Interviewer: The starting design is a 67-residue minibinder: MVLTKAQFRARLSIGIDPDNPKRRRLLILKEEPDSTLVFFAQNYDNPSDTAILYYNLKTGEFKEEKQ

Its target is a bacterial UspA domain protein: MFDVIVWATDGSANADLALDYVRKLAESGRSRVVVVHVKEIIVGRGAGPVHLDEDELQQKIQGQVNDLKSAGIDASLRAHPAPAGHAAHITADSAREEGADLIVVGTRGLGPIAGLLLGSVTQRLLQVAPCPVLAVPAS

How do they fit together?

Designer: The binder's first strand pairs with the target's backbone at V133 and lies against L134. Its first helix covers the target's M1 and F2, while its sheet and an adjoining loop meet a target helix bearing Y21, K24, L25 and S28. These structures, and every gain, loss or tie, are computed rather than measured.

Interviewer: With that design as the reference, is the L57→Q mutant worse at binding?

Designer: Yes, it is predicted to be worse. This loop leucine rests against the target's K24 and L25, and its backbone hydrogen-bonds to S28. Polar glutamine probably suits that greasy surface less well, though the mutant's pose is too uncertain to describe.

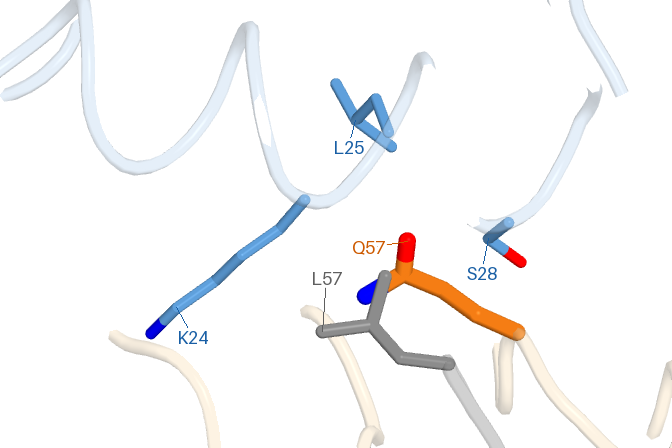
L57→Q near target K24, L25 and S28, overlaid on the earlier pose, with the old side chain gray, the new orange and target residues blue. Dashes in these pictures mark polar contacts in a single prediction; only those that persist from model to model count as bonds in the text.

Interviewer: Is complex formation favoured or disfavoured by Y44→R?

Designer: Neither, by the predictions. The loop tyrosine hydrogen-bonds to the target's Q127, whereas arginine lies against both L126 and Q127. That looks like an even trade, and tyrosine stays.

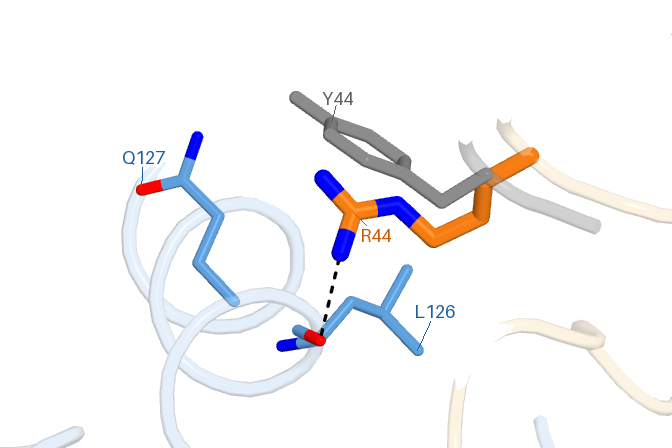
Y44→R beside target L126 and Q127.

Interviewer: Does I28→W undermine what the reference does well?

Designer: Yes, predicted binding suffers. Isoleucine, on the first strand, fits against the target's Y21 and L134. Tryptophan may be too large for that space, but its placement cannot be trusted.

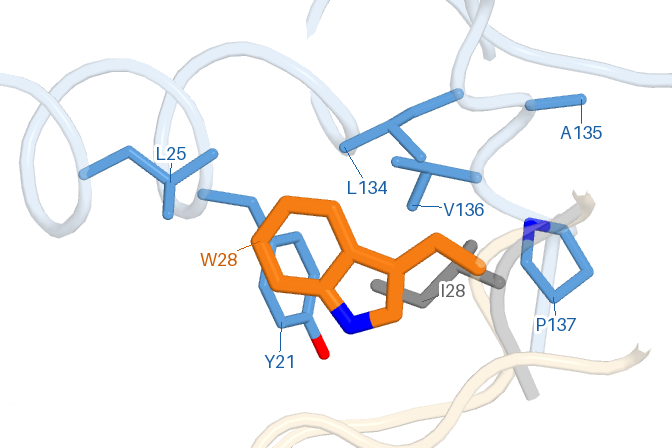
I28→W among target Y21, L25 and L134 to P137.

Interviewer: Is the R24→M mutant a poorer binder than the reference?

Designer: No, it is predicted to be better, and becomes the reference. Arginine, on the first strand, only grazes the target's L126. Methionine settles against target P132, and its backbone hydrogen-bonds to V133. The binder's I14 also gains contact with target F2, D101 and P132. An uncharged, flexible side chain may let this end of the strand sit closer.

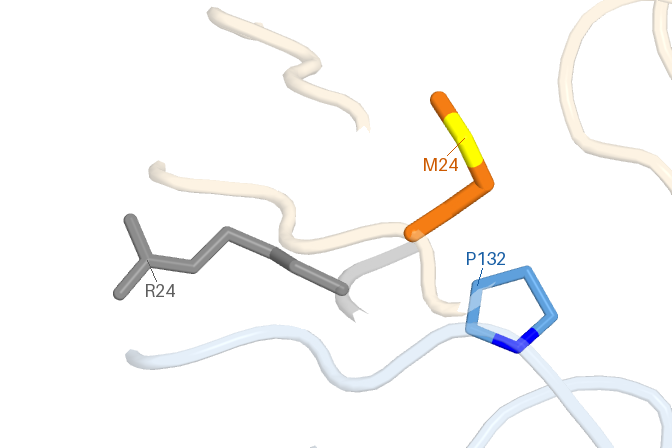
R24→M beside target P132, with the old binder laid onto the new pose.

Interviewer: Does L57→N favour or disfavour the complex?

Designer: It strongly disfavours it in the predictions. Asparagine makes a hydrogen bond to the target's S28, but leucine's packing against K24, L25 and S28 is gone. Taken with glutamine, this suggests the loop needs nonpolar contact that a hydrogen bond cannot replace.

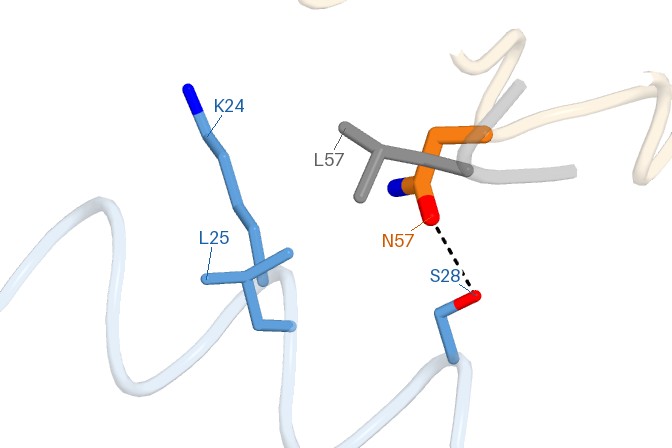
L57→N beside target K24, L25 and S28.

Interviewer: Does F39→M undercut the reference?

Designer: Yes, modelled binding weakens. Phenylalanine reaches from the second strand to the target's M1 and L134, while methionine finds no lasting contact. The binder's F8 and Y55 also lose target M1, so the ring may organise a shared hydrophobic cluster.

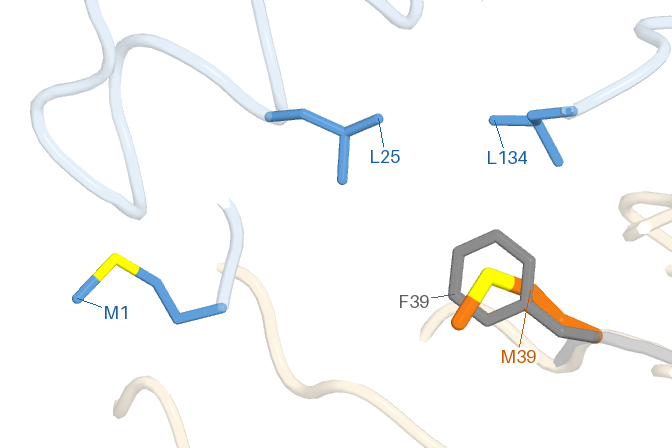
F39→M near target M1, L25 and L134.

Interviewer: Does the K5→Y mutant bind less well?

Designer: Yes, it is predicted to be far worse. Lysine, in the first helix, touches the target's M1 and forms a salt bridge with D3. Tyrosine loses the bridge but still touches M1 and hydrogen-bonds to its backbone. Meanwhile, binder F8 loses target M1, and binder I14 loses target F2 and D101. The bulky ring may unsettle the surrounding packing.

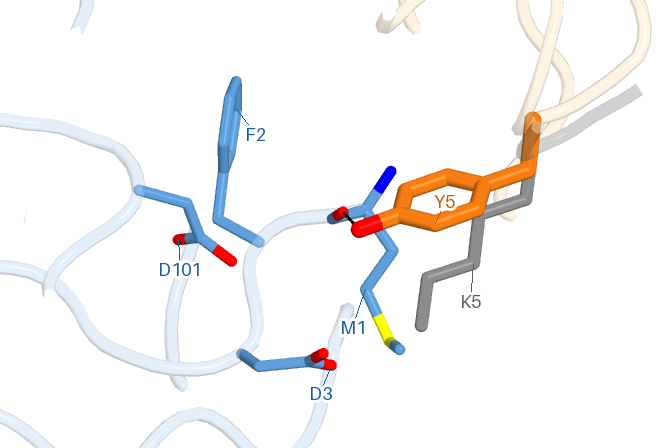
K5→Y near target M1, F2, D3 and D101.

Interviewer: Is complex formation helped or hindered by I28→L?

Designer: Helped, according to the predictions, so it joins R24→M in the reference. Leucine keeps the contact with target Y21, exchanges L134 for V136, and adds a backbone hydrogen bond with A135. It is the same size as isoleucine but branches farther from the backbone, which may let the strands pair more fully.

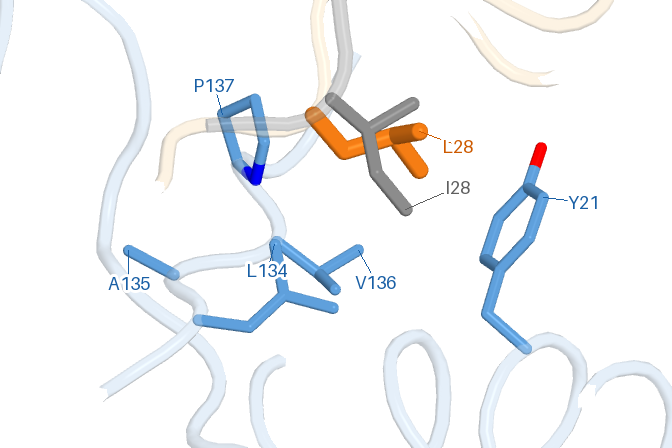
I28→L among target Y21 and L134 to P137.

Interviewer: Does F62→L undermine that reference?

Designer: No, it is predicted to build on it, and is carried forward. Both side chains reach the target's M1 from the fourth strand, and binder Y55 actually stops packing against target S28. The contacts do not explain this gain.

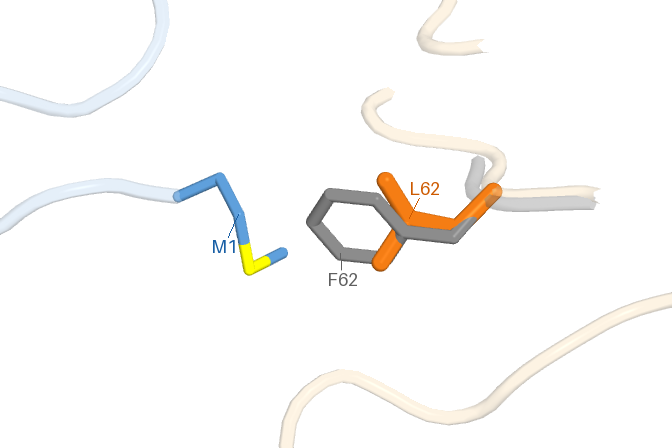
F62→L beside target M1.

Interviewer: Is the F40→Y mutant worse at binding?

Designer: Yes, it is expected to be worse. This second-strand phenylalanine has no consistent contact with the target. Tyrosine reaches target A114, but binder Y44 loses its contact with target L126. The new contact may come at the cost of a more useful one.

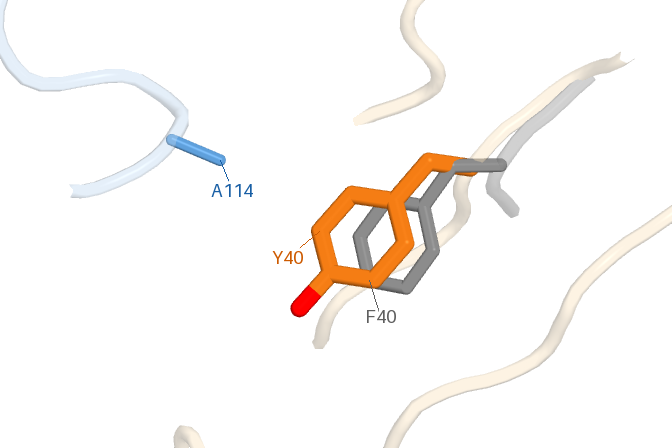
F40→Y beside target A114.

Interviewer: Is the complex favoured or disfavoured by S35→G?

Designer: Neither; predicted formation is about the same. Neither residue at this second-strand position holds a contact with the target, which probably explains the indifference. Serine stays.

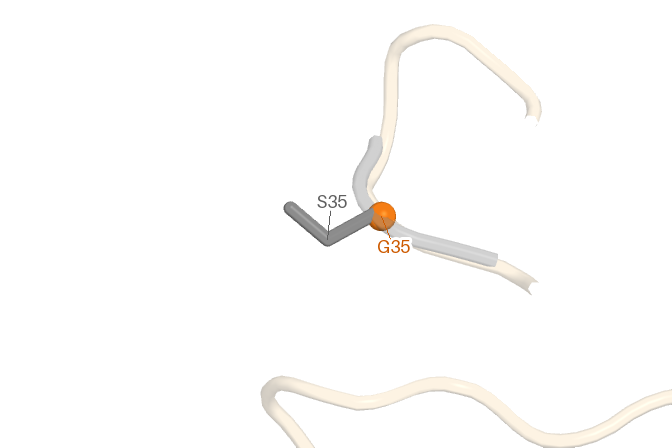
S35→G, with no target residue close enough to draw.

Interviewer: Does K5→E weaken what the reference has?

Designer: No, it is predicted to keep pace, though lysine stays. Glutamate gives up the salt bridge to target D3, keeps touching M1 and hydrogen-bonds to its backbone. Since even a reversed charge is tolerated, the lost bridge alone is unlikely to explain the tyrosine result.

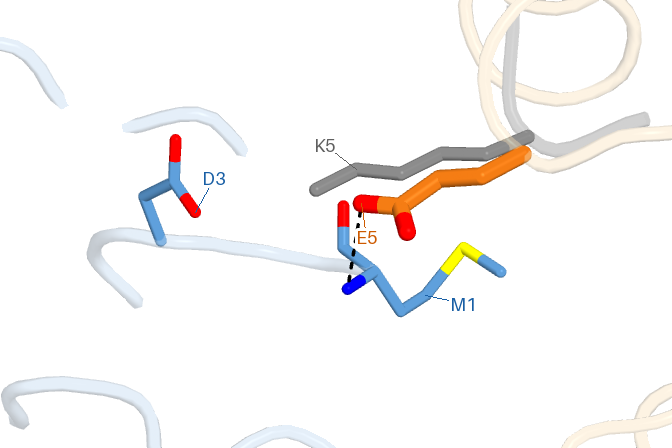
K5→E beside target M1 and D3.

Interviewer: Is the L26→F mutant a weaker binder?

Designer: Yes, far weaker in the predictions. This first-strand leucine lies against the target's L134, with backbone hydrogen bonds to V133 and A135. Phenylalanine keeps all that and adds target L102 and P132. However, binder R9 loses its hydrogen bond to the backbone of target M1, and binder I14 loses target F2. The larger ring may wedge the neighbouring region away.

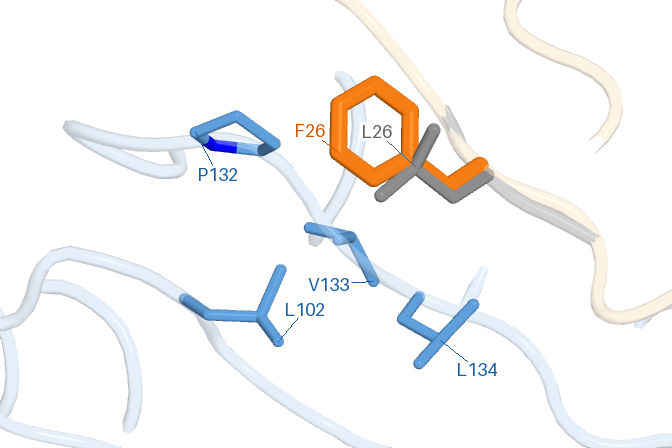
L26→F among target L102, P132, V133 and L134.

Interviewer: Does R25→K favour or disfavour complex formation?

Designer: Neither, as modelled. Arginine, on the first strand, lies against the target's L116 and L126, while lysine keeps only L126. Another long, positive side chain appears to serve about as well. The reference retains arginine.

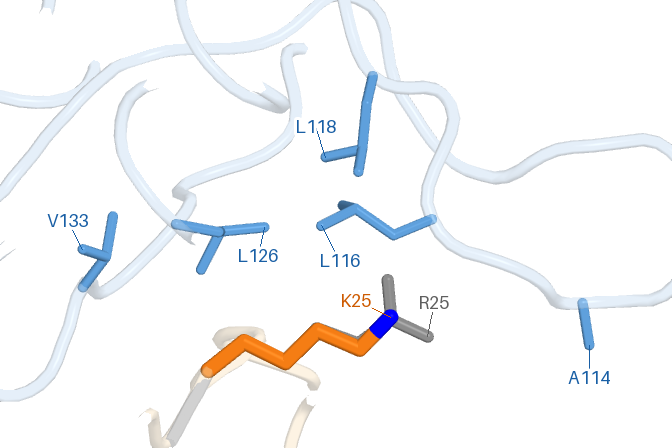
R25→K near target L116, L118 and L126.

Interviewer: Does L27→Y set the reference back?

Designer: No, predicted binding holds level. Leucine extends from the first strand to the target's L110, L116, A135 and P137, whereas tyrosine meets G115 and A135. Much of that target surface is loop, which may accommodate different shapes. Leucine stays.

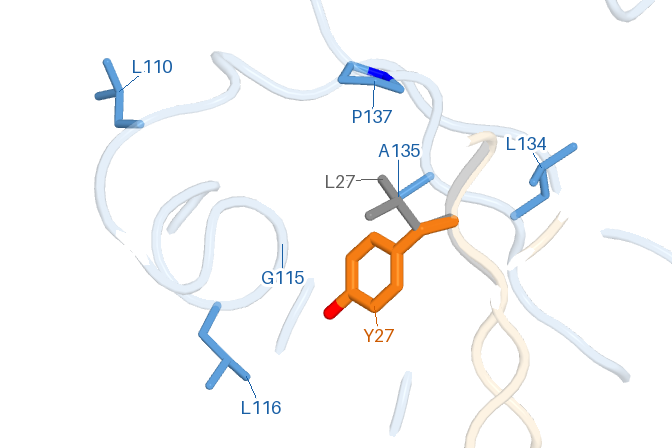
L27→Y among target L110, G115, L116, A135 and P137.

Interviewer: Is the K5→F mutant worse at binding than the reference?

Designer: Yes, the predicted loss is large. Phenylalanine touches the target's M1, F2 and P132, without lysine's bridge to D3. Binder R9 loses both its hydrogen bond to target M1 and its salt bridge with D101, and binder I14 loses target F2. As with tyrosine, a ring here seems to make its own contacts at its neighbours' expense.

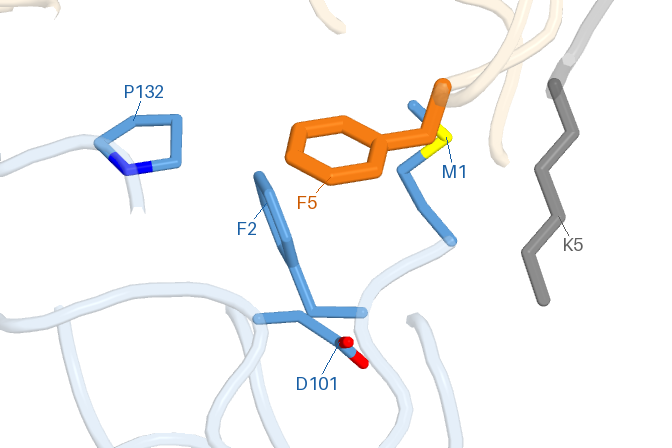
K5→F near target M1, F2, D101 and P132, with the old binder laid onto the new pose.

Interviewer: Which design comes out best overall?

Designer: The one carrying R24→M/I28→L/F62→L. It is predicted to bind far better than the start, and its interface is modelled with confidence. Its sequence is: MVLTKAQFRARLSIGIDPDNPKRMRLLLLKEEPDSTLVFFAQNYDNPSDTAILYYNLKTGELKEEKQ

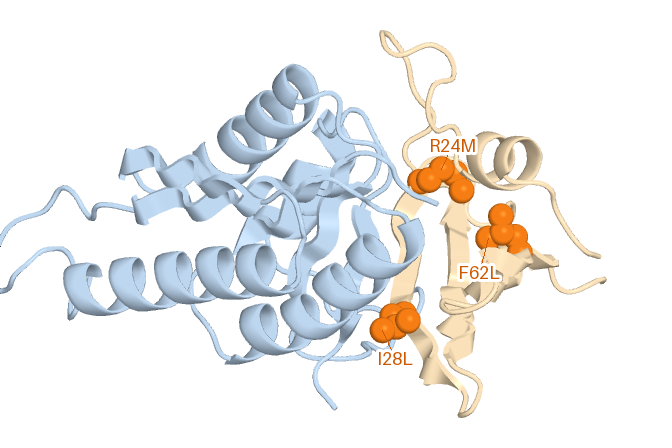
The whole final complex, with the target pale blue, the binder pale orange and the side chains of R24→M/I28→L/F62→L as orange spheres.

Interviewer: So what does this target want from a binder?

Designer: The predictions favour a strand that pairs with the target's backbone at V133 and A135 and carries moderately sized nonpolar side chains: methionine at binder position 24, and leucine at 26 and 28. They also favour leucine at binder position 57, against the target helix, and phenylalanine at 39, against target L134. At binder position 62, leucine is preferred to phenylalanine.

Around the target's M1, F2 and D101, the contacts of binder F8, R9 and I14 appear worth preserving, since several poorer mutants lose some of them. Binder position 5 accepts lysine or glutamate, and positions 25, 27, 35 and 44 tolerate the substitutions tried.

The predictions argue against aromatic rings at binder positions 5, 26 and 28, polar amides at 57, methionine at 39 and tyrosine at 40. A larger side chain can touch more of the target and still lower predicted binding, so each added contact should be weighed against what its neighbours lose.